Student: A tyrosine sits among aliphatic side chains on the helices of this site, near a strand that a binder can pair with. The target is a DUF4351 domain-containing protein from Cyanophyceae, or possibly one domain of it.

Target sequence: MLDYYVRLKRLYKCSIIQVVIFLQETDDEIAFTEEYQEDLTIHRYRAVRMWEQKASLFLGNSALLPLAPLCRTDSPRELLSQVAQEVATIADRETRQNTAAYTEILAGLRFEKELIRQLLSEDTMQESVIYQDILQKGKQLEACSLCISLLSERFGEVDESILQKVQALNTDKLEALCRELFKMSGINDLVTWFEQNASS

Starting minibinder: GDKYIEIIIKALPDSNDLSPFAGEEFDFEVDDVDNIDSDDEELKFLIKLFVNLFRSLLEGITRVRTTFGKNEMVMILEIELPN

Predicted starting complex, target first:
Amino acid sequence: MLDYYVRLKRLYKCSIIQVVIFLQETDDEIAFTEEYQEDLTIHRYRAVRMWEQKASLFLGNSALLPLAPLCRTDSPRELLSQVAQEVATIADRETRQNTAAYTEILAGLRFEKELIRQLLSEDTMQESVIYQDILQKGKQLEACSLCISLLSERFGEVDESILQKVQALNTDKLEALCRELFKMSGINDLVTWFEQNASS
Amino acid sequence: GDKYIEIIIKALPDSNDLSPFAGEEFDFEVDDVDNIDSDDEELKFLIKLFVNLFRSLLEGITRVRTTFGKNEMVMILEIELPN
């Protein structure tokens, strides 16, 4: 299957080639057909089912390695362990850390988070920019939820325009707003605060 | 480049994992994949992962356009042919 895609460069005679990649095993009929009908036209596409792909084609290549845990295997835990070993051998630290983060995300489609973390070093993932971004998004969502709760408690029902402005604040601004709410006397103080702080 | 490959990547199970990104669109030269103009690192991760996959499988990719739906990413690759 992978060899088919490598040969696509020799088949660029068509102006449009459609390929559908299914990451997760399913019984849905769409994953097992290579055509669909729209109006009176039959559209053909190539289906790539990751759980049918040969793992050896993905192992040994850091660009493909995060997809390897999803490949065909009789021993899923052993495959994930082999992927983890390959990640550990990546010499460049930044590449190794990012590859580990990508692998955790995609392996999560098939494996439990605890097993993934046991096999992929958590210290390596924690230094990843991708992992830190996910953590920062979670922190922003929690801070936003708290801030909206405090606003509702202090001022009652809050206008939708104000809620949208709060939801757009980064974590630092949300925490600053929460501290300032204690000092605000009314909704006008809140509007003034947004005029001074919302441009980030 | 005059040839296009349309690729649809589907994540199952039945979920709305990509629904926060629905309607997002990116259009960039392939060498700029590390400099995509977005604050969303998860979104940039998905684009970069599959661009790197396709760069390892295909020669001549020059431009990438990607769009997001609720449970799929559509990637259109512009390919420059040798002649």

How do they meet?

Tutor: The binder's first strand pairs with the target's backbone from Ser15 to Leu23, while its first helix lies against that tyrosine, Tyr102, and its neighbours. Every structure and outcome here is computed, with no binding measured.

Student: Would the L53V mutant bind less well than the start?

Tutor: No, it is predicted to bind better, and becomes the incumbent, the design we build on. In the binder's helix, valine keeps leucine's contacts with target Leu64 and Leu67, and binder Leu57 now reaches Leu64 too. A shorter side chain may let the helix settle.

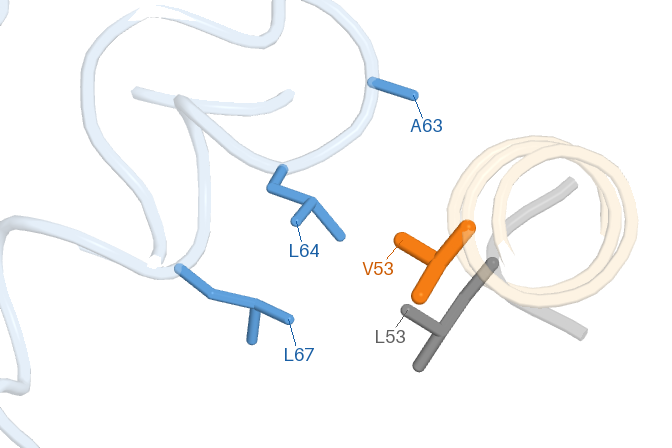
L53V beside target Ala63, Leu64 and Leu67, with the old side chain gray, the new orange and the target's residues blue. Throughout, dashed lines are the polar contacts of just the one model drawn; the discussion ignores those that don't recur across predictions.

Student: Is N52W expected to increase affinity?

Tutor: No, a decrease is expected. The helix's asparagine only grazes target Ala63 and Tyr102, whereas tryptophan rests against both and Thr99. These added contacts don't explain the loss.

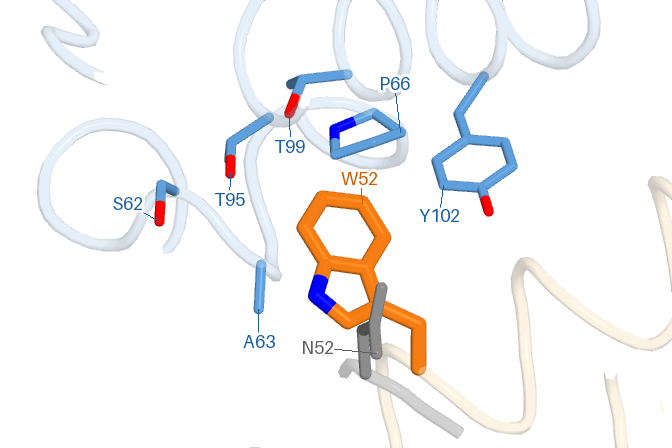
N52W near target Ala63, Thr99 and Tyr102.

Student: Would binding be better or worse after S56W?

Tutor: Worse, by prediction. Serine, further along the helix, skims target Asn61, Ala63 and Leu64. Tryptophan presses on Asn61 and Leu64, and may be too bulky for that loop.

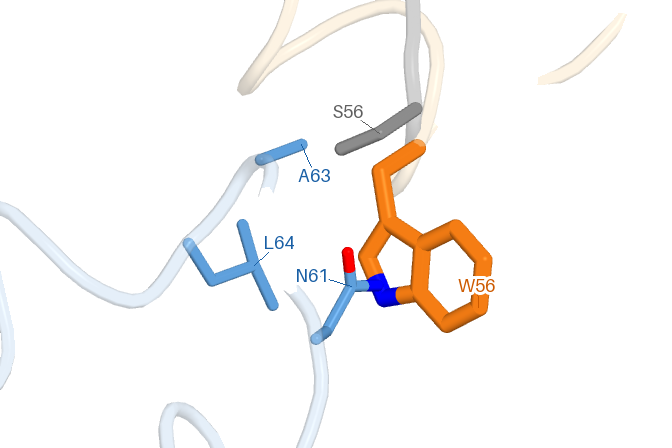
S56W with target Asn61, Ala63 and Leu64.

Student: Would F45L with R65M bind less well than the incumbent?

Tutor: Yes, far less well in the prediction, which finds no reliable placement. Binder Phe45 had covered target Ala101, Tyr102 and Ile105, while Arg65, on the binder's third strand, only brushed target Leu11 and Tyr12. Neither edit can be blamed alone.

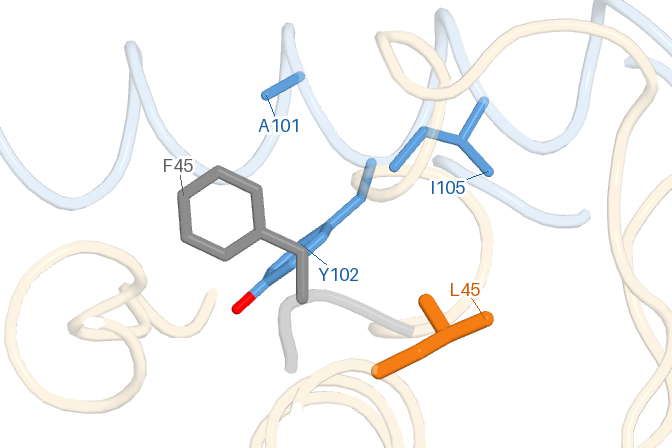
F45L laid onto the earlier pose, with target Ala101, Tyr102 and Ile105.

Student: Should K10P raise affinity?

Tutor: No, a large drop is expected, with the docking uncertain. Binder Lys10 lies against target Val20 and Phe22 and makes backbone hydrogen bonds with Ile21 and Leu23. Proline lacks the amide hydrogen, so it probably breaks this pairing.

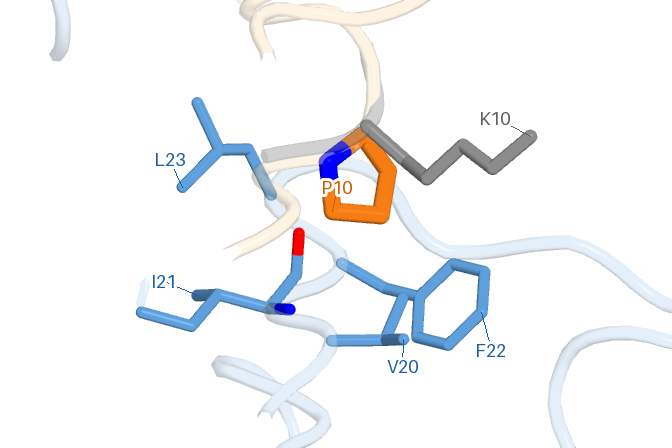
K10P laid onto the earlier pose, with target Val20 through Leu23.

Student: Better or worse after L18F?

Tutor: Better, as modelled, and the edit stays. Neither residue in this binder loop holds a steady target contact. Binder Ser56 gains a hydrogen bond to target Asn61, but the link to the edit is unclear.

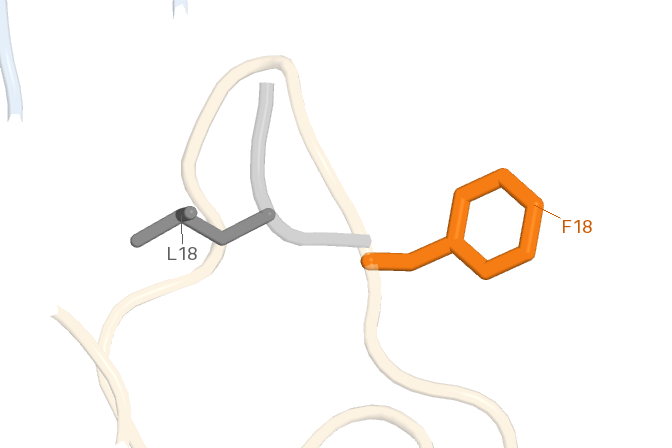
L18F with the old binder laid onto the new pose, and no target residue near enough to draw.

Student: Would I7F weaken binding?

Tutor: Yes, predicted binding falls sharply, and no dependable complex emerges. Binder Ile7 sits against target Ile21 in the paired strands, where a ring may not fit.

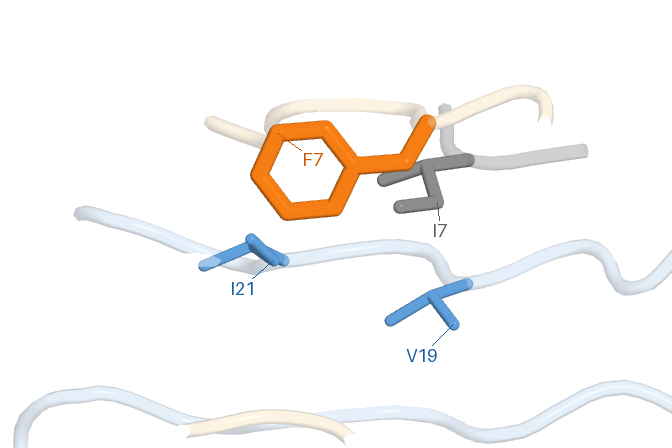
I7F beside target Val19 and Ile21.

Student: Is I9K expected to increase affinity?

Tutor: No, a steep decrease is expected, with no settled binding mode. Ile9, on the same binder strand, meets target Leu23, so lysine would presumably put a charge in greasy surroundings.

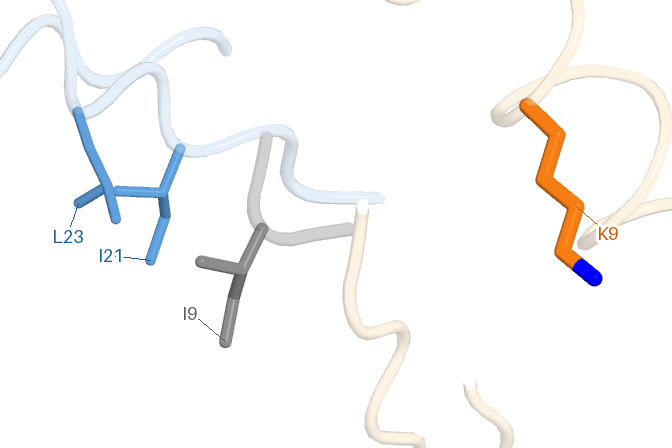
I9K laid onto the earlier pose, with target Ile21 and Leu23.

Student: Would V53M bind better or worse?

Tutor: Much worse, by prediction. Valine touches target Leu64 and Leu67, but methionine keeps only Leu67. The binder shifts and loses its hydrogen bond to target Asn61, as though the longer chain displaces the helix.

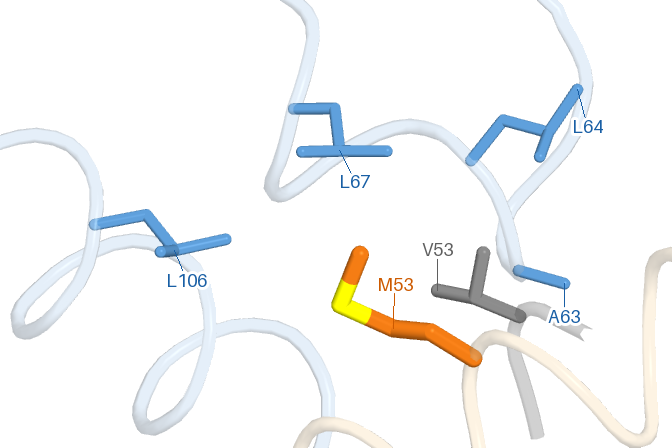
V53M among target Ala63, Leu64, Leu67 and Leu106.

Student: Would Y4F with F50L bind less well?

Tutor: Yes, the predicted loss is large and the placement unreliable. Binder Tyr4 pairs with target Ser15 and Ile17 through backbone atoms that phenylalanine also has, and the binder's helical Phe50 only skirts target Leu23, Leu67 and Leu106. These contacts don't account for the loss.

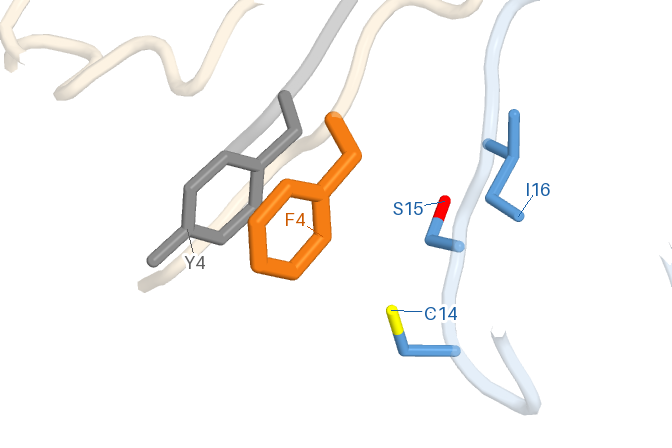
Y4F near target Cys14, Ser15 and Ile16.

Student: Should V53F increase affinity?

Tutor: No, a large decrease is expected. The ring keeps target Leu64 and Leu67 and adds Phe58, but binder Phe45 loses target Ala101 and Ile105. Bulk here seems to disturb packing further along the helix.

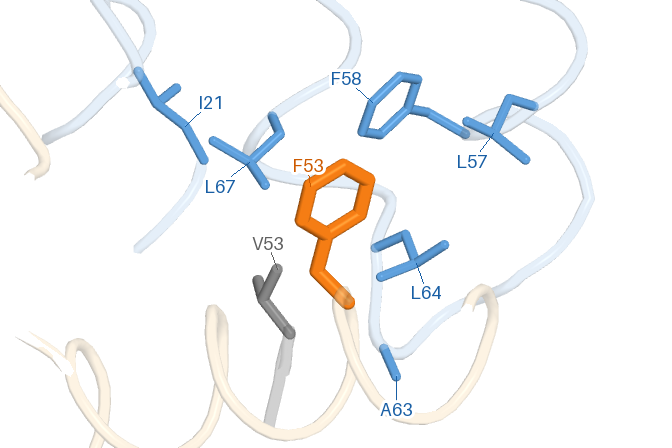
V53F among target Phe58, Leu64 and Leu67.

Student: Better or worse with L49M?

Tutor: Worse, as computed. Both residues reach from the helix to target Pro66, Tyr102 and Leu106, though the hydrogen bond to target Asn61 disappears. Branched leucine may fill this spot more snugly than flexible methionine.

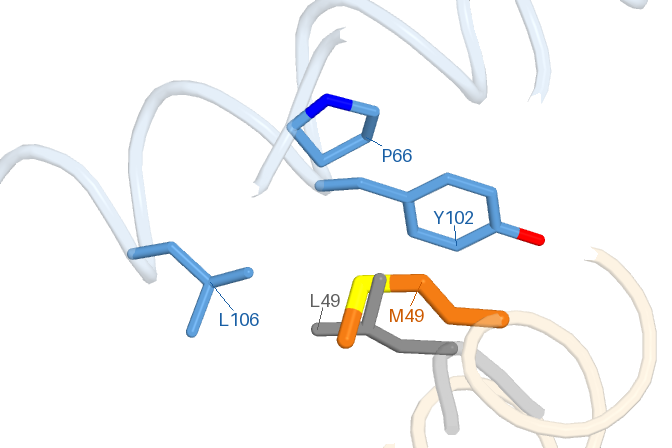
L49M against target Pro66, Tyr102 and Leu106.

Student: Would the E42Y mutant bind less well?

Tutor: Yes, it is predicted to be far weaker, without a trustworthy docking. Glu42, in the binder's helix, hardly reaches target Ile134, so contacts offer little explanation.

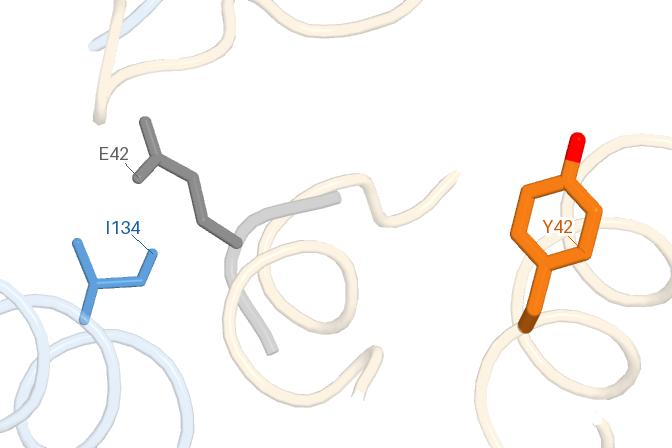
E42Y laid onto the earlier pose, with target Ile134.

Student: Is D17L with F45M expected to increase affinity?

Tutor: Yes, a large increase is expected, and both edits join the incumbent. The binder's loop aspartate had no steady partner, whereas leucine meets target Leu109. Methionine keeps phenylalanine's contacts with target Ala101, Tyr102 and Ile105 but gives up Ile130, and the binder shifts. The new hydrophobic contact plausibly helps, though the credit belongs to the pair.

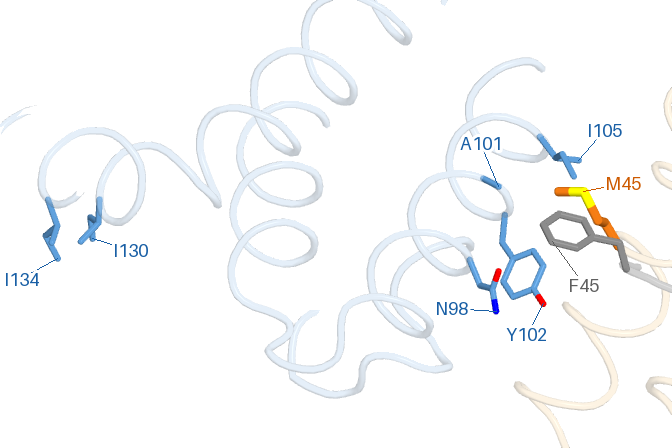
F45M near target Ala101, Tyr102, Ile105 and Ile130.

Student: Would binding be better or worse after L17F?

Tutor: Far worse in the prediction, which cannot place the binder with confidence. The space where leucine meets target Leu109 may be too tight for a ring.

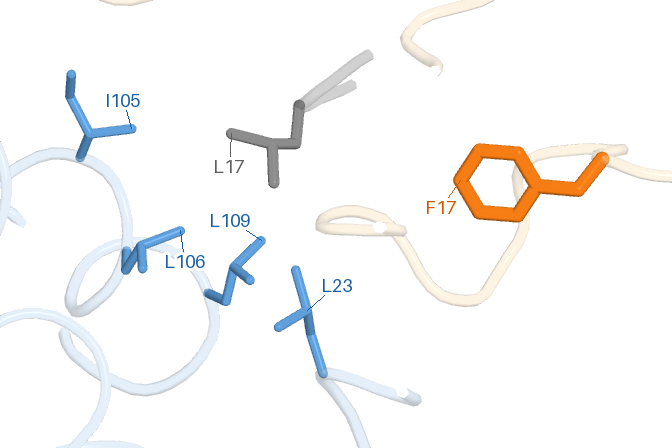
L17F laid onto the earlier pose, with target Leu23, Ile105, Leu106 and Leu109.

Student: Would E6H bind less well?

Tutor: No, about as well by prediction, so the incumbent stands. Binder Glu6 makes backbone hydrogen bonds with target Ile17 and Val19 and also contacts Gln18. Histidine pairs with Gln18 and Val19, suggesting that the backbone matters more than the charge here.

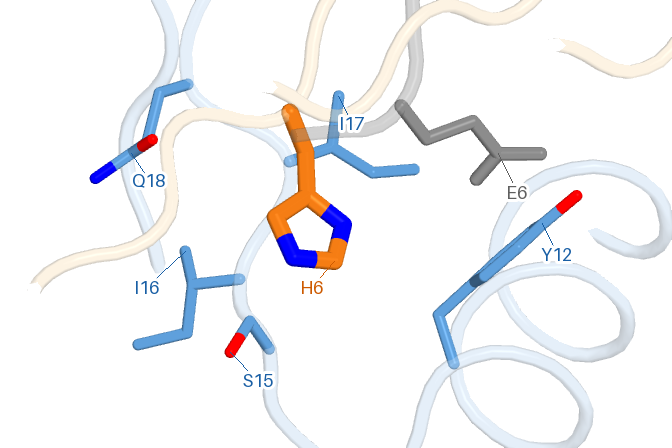
E6H beside target Ile16, Ile17 and Gln18.

Student: Should I5F with N52I raise affinity?

Tutor: No, a large fall is expected, with no convincing complex. Ile5, on the binder's pairing strand, only grazes target Ile17, as binder Asn52 does target Ala63 and Tyr102. Either replacement might crowd the interface.

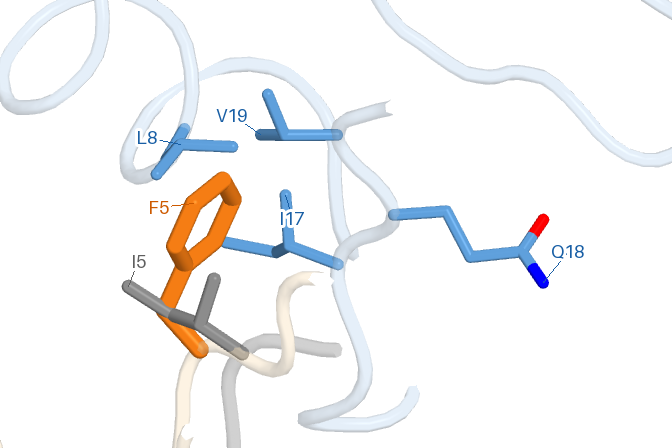
I5F laid onto the earlier pose, with target Leu8, Ile17 and Val19.

Student: Better or worse after L49I with S56L?

Tutor: Neither: predicted binding is similar, and the incumbent stays. Isoleucine keeps target Tyr102 and Leu106 but loses Pro66, while leucine rests on target Asn61, Ala63 and Leu64, which serine only skimmed. Gains and losses may cancel.

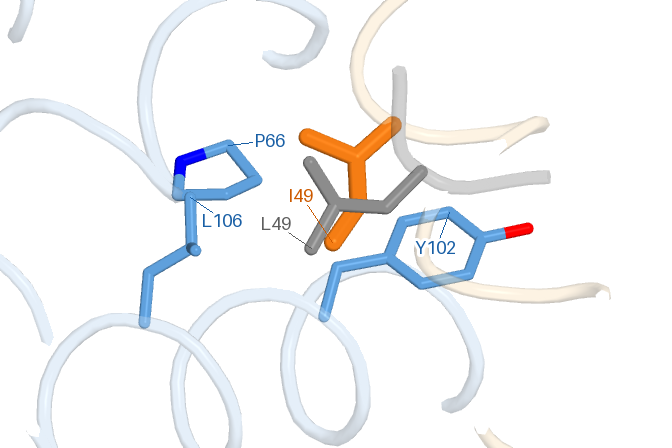
L49I with target Pro66, Tyr102 and Leu106.

Student: Which design ranks highest?

Tutor: The one carrying L53V, L18F, D17L and F45M. It is predicted to bind far better than the start, with a confidently modelled interface.

Its sequence: GDKYIEIIIKALPDSNLFSPFAGEEFDFEVDDVDNIDSDDEELKMLIKLFVNVFRSLLEGITRVRTTFGKNEMVMILEIELPN

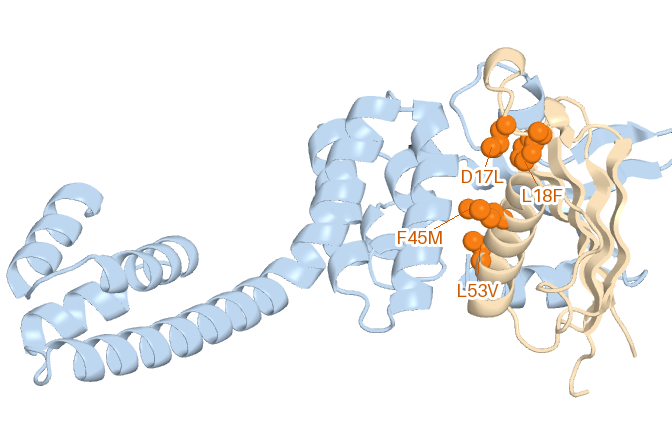
The final complex, target pale blue and binder pale orange, with side chains that differ from the start as orange spheres.

Student: So what does this target want from a binder?

Tutor: The predictions favor a strand whose residues 4, 6, 8 and 10 pair with the target's backbone from Ile17 to Leu23, with binder Ile7 and Ile9 covering target Ile21 and Leu23. On the binder's helix they favor moderately sized hydrophobic side chains: Met45 and Leu49 around target Tyr102, and a compact Val53 against target Leu64 and Leu67. In the binder's loop they favor Leu17 against target Leu109, and Phe18, which reaches target Leu23 in the final complex.

They disfavor proline at binder position 10, lysine at 9, methionine at 49 or 53, and the aromatic replacements tried at 7, 17, 42, 52, 53 and 56. A side chain that fits appears to count for more than one that simply touches more of the target.